The target is a peptide ABC transporter substrate-binding protein from Planctomycetia.

Target sequence: MVRQISEADWRILRQLEPIARDRFCDRILSEVVGRATDATVGSHERYLAVYRLLEKRDRALSDAFDGLRRSTAFLQLARMRSLGLITEEEFARFSPETRQVVAVFSGDSQA

Starting nanobody (VHH), numbered sequentially along the chain: QVQLQESGGGLVQTGGSLRLSCKASGRTSSTLTYAWSRQAPGKQREFVASIRVLFGTTYYSGSVKGRFTVSRDNAKETVYLQMNDLKPEDSAVYYCAASEYAISSDDLEEYDYWGRGTQVTVSS

Folding the sequences together gives this model.
């Protein structure tokens, strides 16, 4: 049973993790802009909406990216892929073994 | 800012079939996960099925697996729930939900947008 990511794949994941995190933040910032510029809502309500949005998304950011370790690498890569935070070209850089394990997690259909 | 509108509910005999639709409008994207949930009178809302738009990945609760199929028409921004071999215990209000942030697609607390629901009633 393969539970450990190879050193080569680990280095790829470490390079991609900050990029994926930044993409997640870009998505959140796009939501913030939408809330902040909603002309149908008053300014105080818009301010509160942005505040509550950031509180909720900070938890999601932490849940997705906290504690990157070799022991959780496949799971974290699967999460990044299923959230659309890495491209298919980036995913193709991983070994066939890693891609197969991750595809089970991120592409899981209970068939 | 996604708006969801369910339709297709109704009354059906045990063993029958229904197809629910969830029309999505507003700021939709390929990073959305859609879920169907249901709530029967006096019971908690429960997860039924989900589909991640990216890759088309689906997931089903154990109680509906093999009988229900979730699918999506990208051109129409519509998610479907095909319900076959319906049983009286499937009677509930069915809700469509969506999120760009659902890591656990079966955790209904991770869904940001919700429809108003559509009633499904399965008679004995």
């Amino acid at each position: 049973m393969v539970r450990q990511i190879s050193e080569a794949d680990w280095r790829i994941l470490r390079q991609l993790e900050p990029i994926a995190r930044d993409r997640f933040c870009d998505r959140i910032l796009s939501e913030v802009v939408g809330r902040a510029t909603d002309a149908t809502v008053g300014s105080h309500e818009r301010y509160l909406a942005v505040y509550r949005l950031l509180e909720k998304r900070d938890r999601a950011l932490s849940d997705a990216f906290d504690g990157l370790r070799r022991s959780t690498a496949f799971l974290q890569l699967a999460r990044m892929r299923s959230l659309g935070l890495i491209t298919e070209e980036e995913f193709a850089r991983f070994s066939p073994e890693t891609r197969q394990v991750v595809a089970v997690f991120s592409g899981d259909s209970q068939a | 800012q996604v708006q969801l509108q369910e339709s297709g509910g109704g009354l059906v005999q045990t063993g029958g079939s229904l197809r629910l639709s969830c029309k999505a409008s507003g700021r939709t994207s390929s990073t959305l996960t859609y879920a169907w949930s249901r709530q029967a009178p006096g019971k908690q809302r429960e997860f039924v099925a989900s589909i991640r738009v990216l890759f088309g990945t689906t997931y089903y609760s154990g109680s509906v697996k093999g009988r229900f199929t979730v699918s999506r028409d990208n051109a129409k921004e519509t998610v479907y729930l095909q319900m076959n071999d319906l049983k009286p215990e499937d009677s509930a209000v069915y809700y469509c939900a969506a999120s760009e942030y659902a890591i656990s697609s079966d955790d209904l607390e991770e869904y940001d947008y919700w429809g108003r629901g559509t009633q499904v009633t399965v008679s004995s």

All structures and outcomes below are computed predictions, and none has been checked by experiment.

## Design 1: Tyr101 to tryptophan

Predicted affinity with tryptophan in place of Tyr101 stands far below that of the parent sequence, here the starting nanobody. This CDR3 tyrosine lies against the target's Phe24, Arg27, Ile28, Glu31 and Arg57 and hydrogen-bonds to Glu31. With tryptophan, no reliable complex emerges. The larger ring probably fits poorly, and it lacks the hydroxyl suited to Glu31.

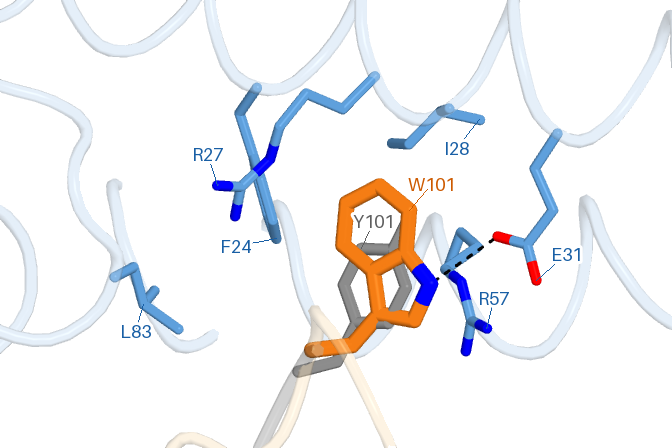
Tryptophan (orange) in place of Tyr101 (gray), with target residues including Phe24, Arg27, Glu31 and Arg57 in blue. Here and below, any dashes link polar atoms that lie close in one sampled model; the text goes by what most predictions agree on, which may be fewer bonds.

## Design 2: Asp112 to serine

Serine in place of Asp112 is predicted to be highly detrimental to binding. In the parent sequence, this CDR3 aspartate forms salt bridges with the target's Lys56 and Arg57. The variant cannot be placed with confidence, plausibly because a neutral hydroxyl cannot balance those positive charges.

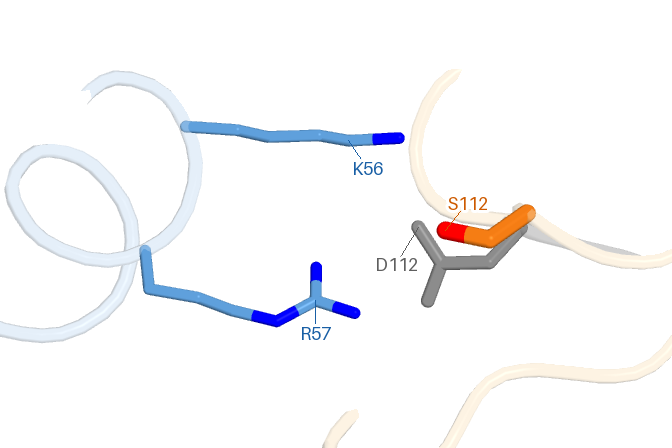
Serine in place of Asp112, overlaid on the parent pose beside target Lys56 and Arg57.

## Design 3: Glu100 to aspartate

With aspartate in place of Glu100, computed affinity decreases sharply relative to the parent sequence. The CDR3 glutamate rests against target Arg27 and hydrogen-bonds to it through its backbone. Aspartate keeps the charge yet yields no dependable binding mode, suggesting that side-chain length or the resulting loop shape matters.

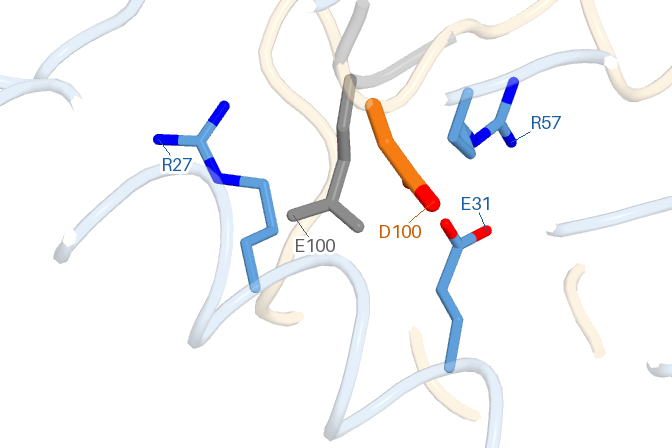
Aspartate in place of Glu100, overlaid on the parent pose near target Arg27, Glu31 and Arg57.

## Design 4: Thr31 to aspartate

The binder bearing aspartate in place of Thr31 is expected to engage the target far less tightly than the parent sequence does. This CDR1 threonine sits against target Arg27. Although an acid might seem a natural partner, the variant finds no convincing orientation. The site may need threonine's partly nonpolar surface more than a charge.

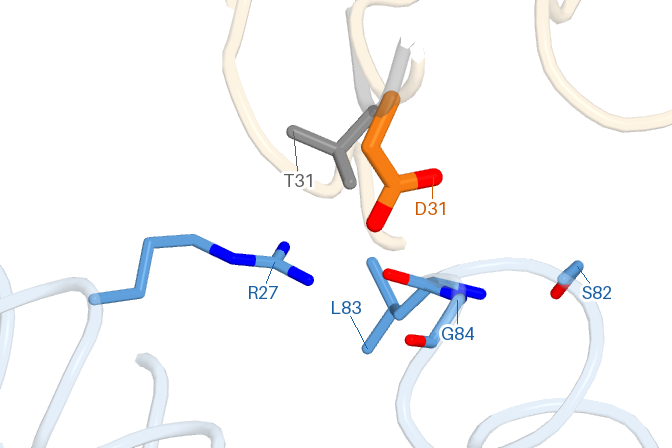
Aspartate in place of Thr31, overlaid on the parent pose near target Arg27, Ser82 and Leu83.

## Design 5: Glu109 to tyrosine

Modelled affinity with tyrosine in place of Glu109 stands above that of the parent sequence. The CDR3 glutamate only grazes target Lys56. Tyrosine lies against Lys56 and Arg59, hydrogen-bonding to the first through its backbone and to the second through its side chain. An aromatic ring likely suits these long basic side chains.

Elsewhere, binder Thr31 gains contact with target Leu83, and binder Leu54 and Phe55 with Ser82. The binder's Arg52, Thr57 and Ile103 lose their packing against Ser82, Gly107 and Leu83, respectively. Tyr109 joins the parent sequence.

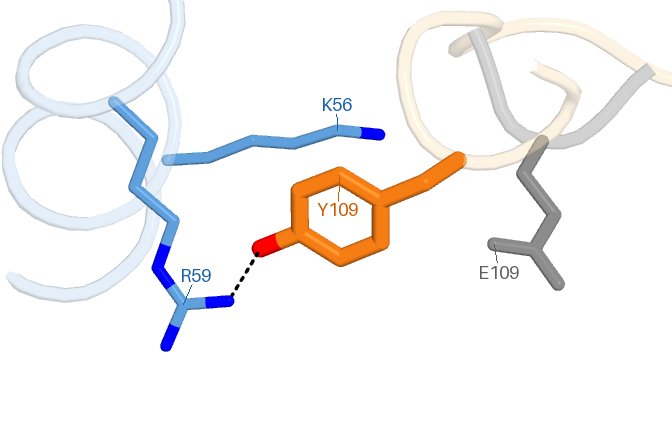
Tyrosine in place of Glu109, beside target Lys56 and Arg59.

## Design 6: Ile103 to valine

Applied to the Tyr109 binder, valine in place of Ile103 is predicted to be very harmful to binding. This CDR3 isoleucine nestles among the target's Phe24, Ala60, Asp63, Ala64 and Arg79, with a backbone hydrogen bond to Arg79. The variant has no trustworthy placement. Valine may fill the space less well in this background, though the contacts do not explain so large a drop.

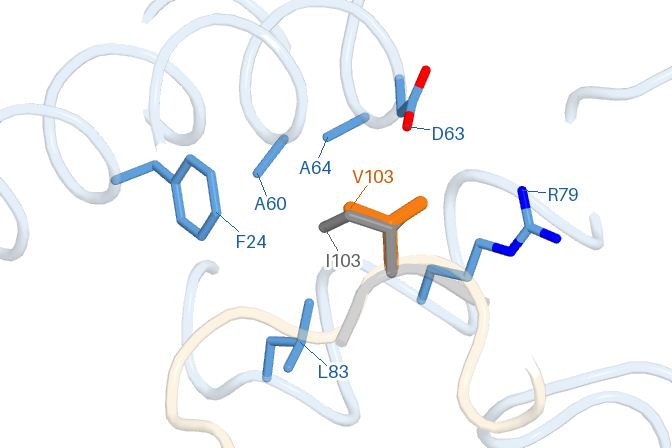
Valine in place of Ile103, overlaid on the parent pose among target Phe24, Ala60, Ala64 and Arg79.

## Design 7: Tyr59 to histidine

With histidine in place of Tyr59, predicted affinity falls steeply relative to the parent sequence. The CDR2 tyrosine leans on target Gln110, whereas histidine holds no lasting contact. Binder Thr31 also loses target Leu83, and binder Leu54 and Phe55 lose Ser82, although Ile103 in CDR3 regains Leu83. The larger ring may help seat the neighboring loops.

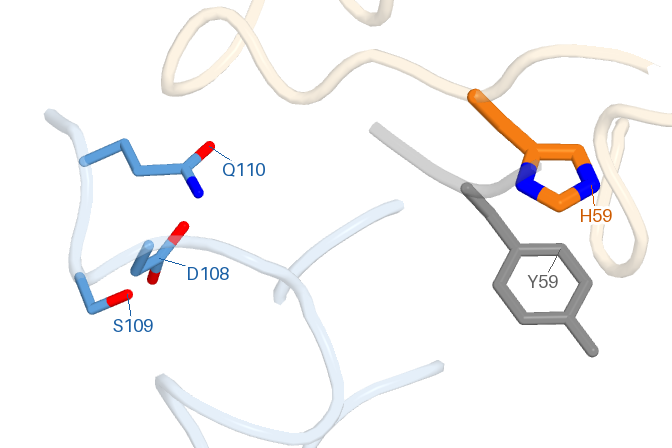
Histidine in place of Tyr59, near target Asp108, Ser109 and Gln110.

## Design 8: Phe55 to valine

The binder bearing valine in place of Phe55 is predicted to engage the target more tightly than the parent sequence does. The CDR2 phenylalanine touches the target's Arg81, Ser82 and Glu88, and valine keeps Arg81 and Ser82.

In this comparison, binder Asp107 no longer sits close to the like-charged target Asp63, while binder Thr57 loses contact with Ser106 and binder Tyr111 loses a backbone hydrogen bond to Lys56. Reduced repulsion may contribute, but the contacts give no clear explanation. Val55 is carried forward alongside Tyr109.

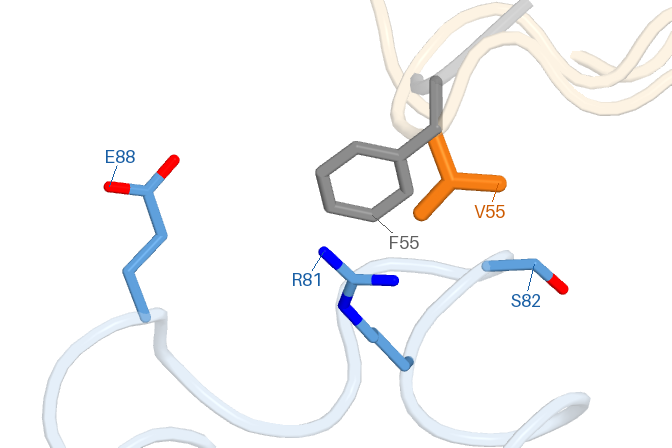
Valine in place of Phe55, beside target Arg81, Ser82 and Glu88.

## Design 9: Ile103 to valine, with Val55

Computed affinity with valine in place of Ile103 stands above that of the parent sequence, which now carries Val55 and Tyr109. Valine retains the contacts with target Ala60, Asp63, Ala64 and Arg79, including the backbone hydrogen bond. It also reaches target Phe24, which isoleucine misses in this parent, and binder Thr57 recovers target Ser106.

Only position 55 separates this sequence from design 6, so Val55 may let the binder settle in a way that suits the shorter side chain. Val103 is kept.

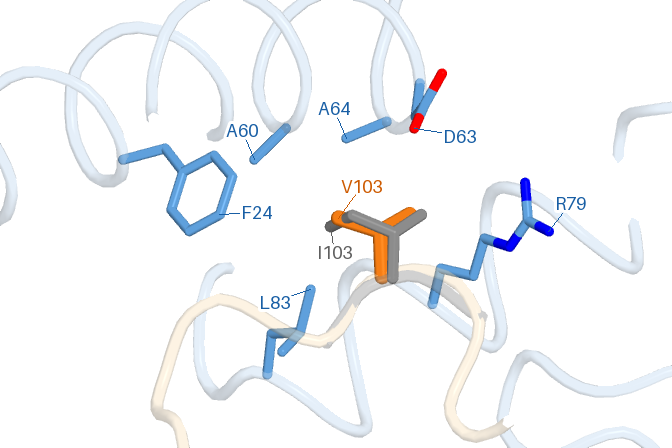
Valine in place of Ile103, among target Phe24, Ala60, Asp63, Ala64 and Arg79.

## Design 10: Ser104 to asparagine

Asparagine in place of Ser104 is predicted to be roughly neutral for binding. Either residue at this CDR3 position hydrogen-bonds to target Arg79, which may explain the tolerance, although binder Val103 loses its backbone bond to that arginine. The parent sequence keeps serine.

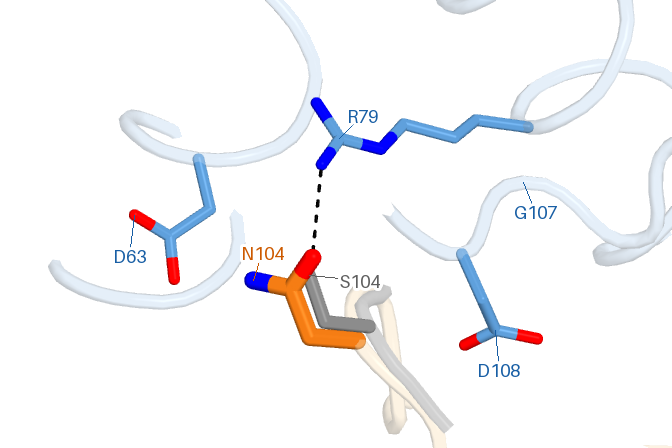
Asparagine in place of Ser104, near target Asp63, Arg79 and Asp108.

## Design 11: Ser104 to glycine

With glycine in place of Ser104, modelled affinity decreases greatly relative to the parent sequence. Serine's hydrogen bond to target Arg79 disappears with no stable contact to replace it, and the backbone bond from binder Val103 goes too. Since asparagine loses the latter at little cost, the likelier cause is the missing side-chain bond or glycine's flexibility.

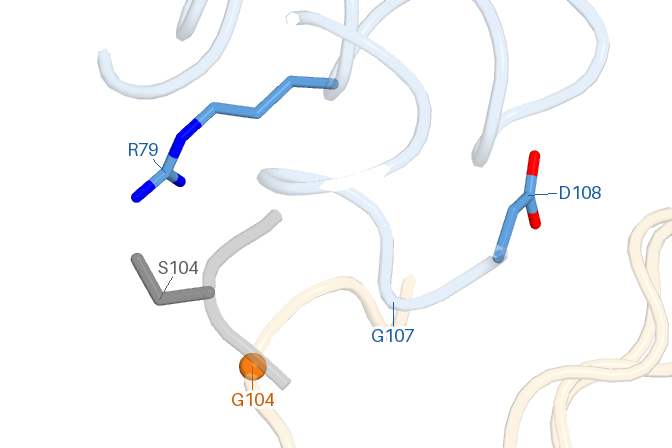
Glycine in place of Ser104, near target Arg79, Gly107 and Asp108.

## Design 12: Ala102 to aspartate

The binder bearing aspartate in place of Ala102 is expected to hold the target far less tightly than the parent sequence does. The CDR3 alanine only brushes target Leu83, yet the variant gives no credible complex. A larger, charged group is probably hard to accommodate beside that nonpolar residue.

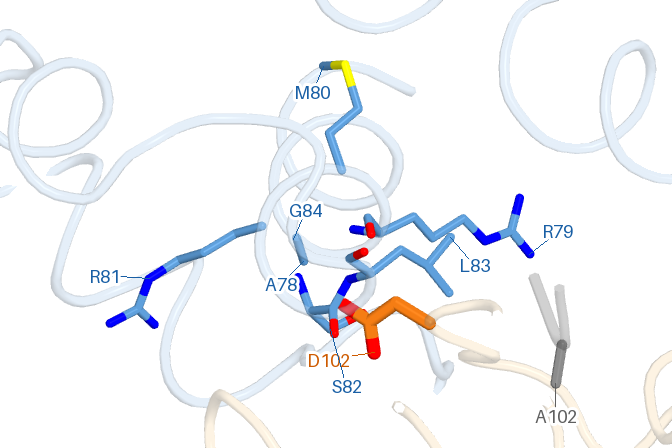
Aspartate in place of Ala102, overlaid on the parent pose beside the target stretch from Ala78 to Gly84.

## Design 13: Leu54 to glycine

Predicted affinity with glycine in place of Leu54 stands far below that of the parent sequence. This CDR2 leucine makes only glancing contact with the target's Arg81, Ser82 and Gly84, which hardly explains why the variant's placement becomes uncertain. Glycine may loosen the loop that presents binder Arg52 and Val55.

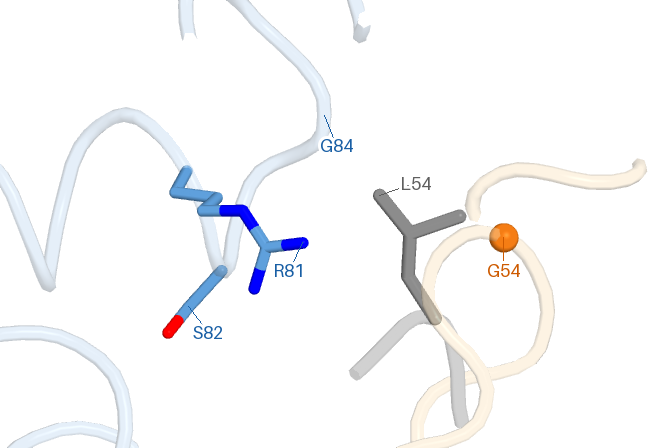
Glycine in place of Leu54, near target Arg81, Ser82 and Gly84.

## Design 14: Asp112 to glycine

Glycine in place of Asp112 is predicted to be severely detrimental to binding. It removes the carboxylate that pairs with target Lys56 and Arg57, and no well-defined complex results. Together with the serine in design 2, this points to a need for negative charge here.

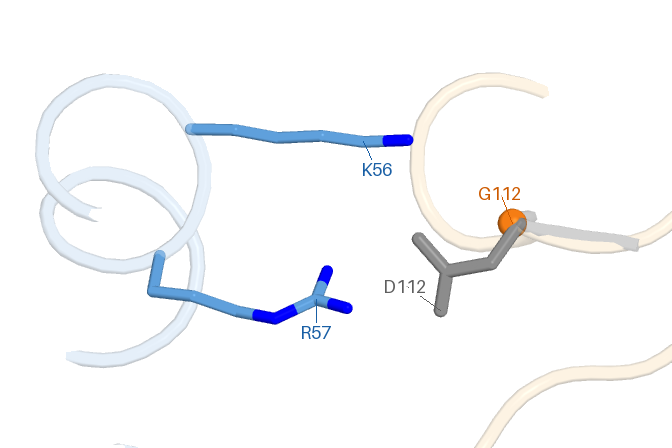
Glycine in place of Asp112, overlaid on the parent pose beside target Lys56 and Arg57.

## Design 15: Arg52 to asparagine

With asparagine in place of Arg52, computed affinity drops heavily relative to the parent sequence. In this parent, the CDR2 arginine touches target Ser82, hydrogen-bonds to the backbone of Ser106 and forms a salt bridge with Asp108. Asparagine leaves the binding mode unresolved, presumably because a short, neutral side chain cannot reproduce that network.

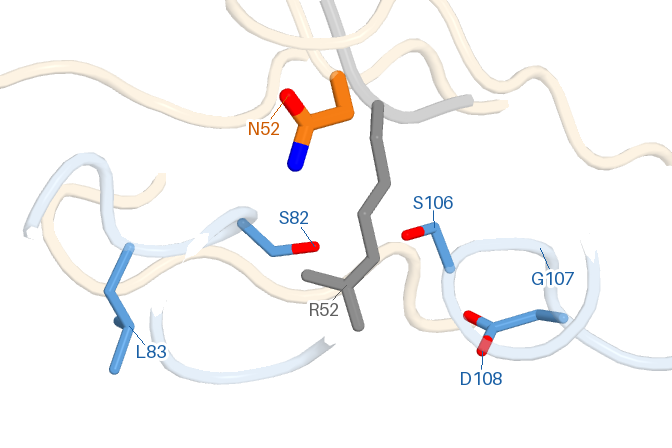
Asparagine in place of Arg52, near target Ser82, Ser106 and Asp108.

## Design 16: Arg52 to lysine

The binder bearing lysine in place of Arg52 is predicted to engage the target much less tightly than the parent sequence does. Lysine still touches target Ser82 but loses the bonds to Ser106 and Asp108, and binder Val103 loses its backbone bond to Arg79. Positive charge alone appears insufficient, as arginine's broad guanidinium group can serve several partners at once.

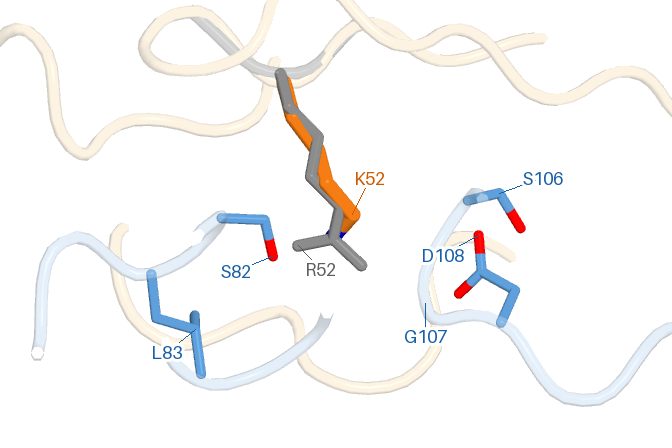
Lysine in place of Arg52, near target Ser82, Ser106 and Asp108.

## Design 17: Ser104 to glutamate

Modelled affinity with glutamate in place of Ser104 stands far below that of the parent sequence. Serine hydrogen-bonds to target Arg79, which could in principle pair with an acid, but the variant cannot be positioned reliably. Glutamate may be too long, or be repelled by the target's nearby Asp63 and Asp108.

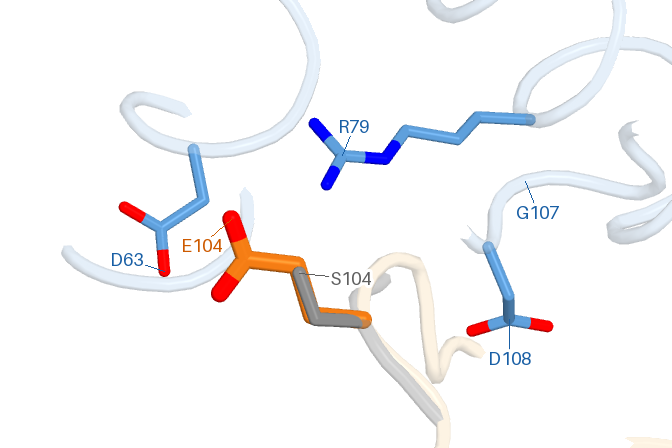
Glutamate in place of Ser104, overlaid on the parent pose near target Asp63, Arg79 and Asp108.

## What the target wants from a binder

The best design carries Val55, Val103 and Tyr109, and is predicted to bind far better than the starting nanobody, with a confidently modelled interface.

Final sequence: QVQLQESGGGLVQTGGSLRLSCKASGRTSSTLTYAWSRQAPGKQREFVASIRVLVGTTYYSGSVKGRFTVSRDNAKETVYLQMNDLKPEDSAVYYCAASEYAVSSDDLYEYDYWGRGTQVTVSS

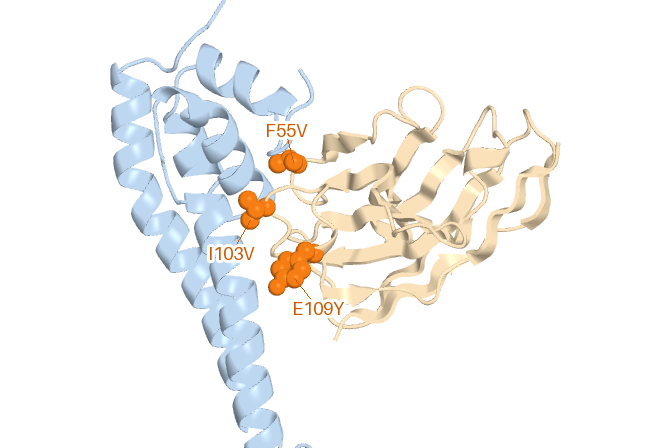
The final complex, with the target in pale blue, the binder in pale orange, and the substituted Val55, Val103 and Tyr109 side chains as orange spheres.

The predictions favor an interface led by CDR3. Tyrosine at 101 fits the target surface around Phe24, Ile28 and Glu31, while glutamate at 100 and the CDR1 threonine at 31 meet target Arg27. The target's basic patch of Lys56, Arg57 and Arg59 is best served by aspartate at 112 and tyrosine at 109. Near target Arg79, the preference is for a neutral hydrogen-bonding residue at 104 and a branched aliphatic one at 103, where valine beats isoleucine only with Val55 present. In CDR2, the predictions favor arginine at 52 and tyrosine at 59, both meeting target Asp108 in the final complex, with leucine at 54 and a compact valine at 55.

They argue against new acids at binder positions 31, 102 and 104, glycine at 54 and 104, and loss of the charge at 112. Even conservative substitutions at 52, 59, 100 and 101 are predicted to be costly, and a residue with little target contact should not be assumed free to change.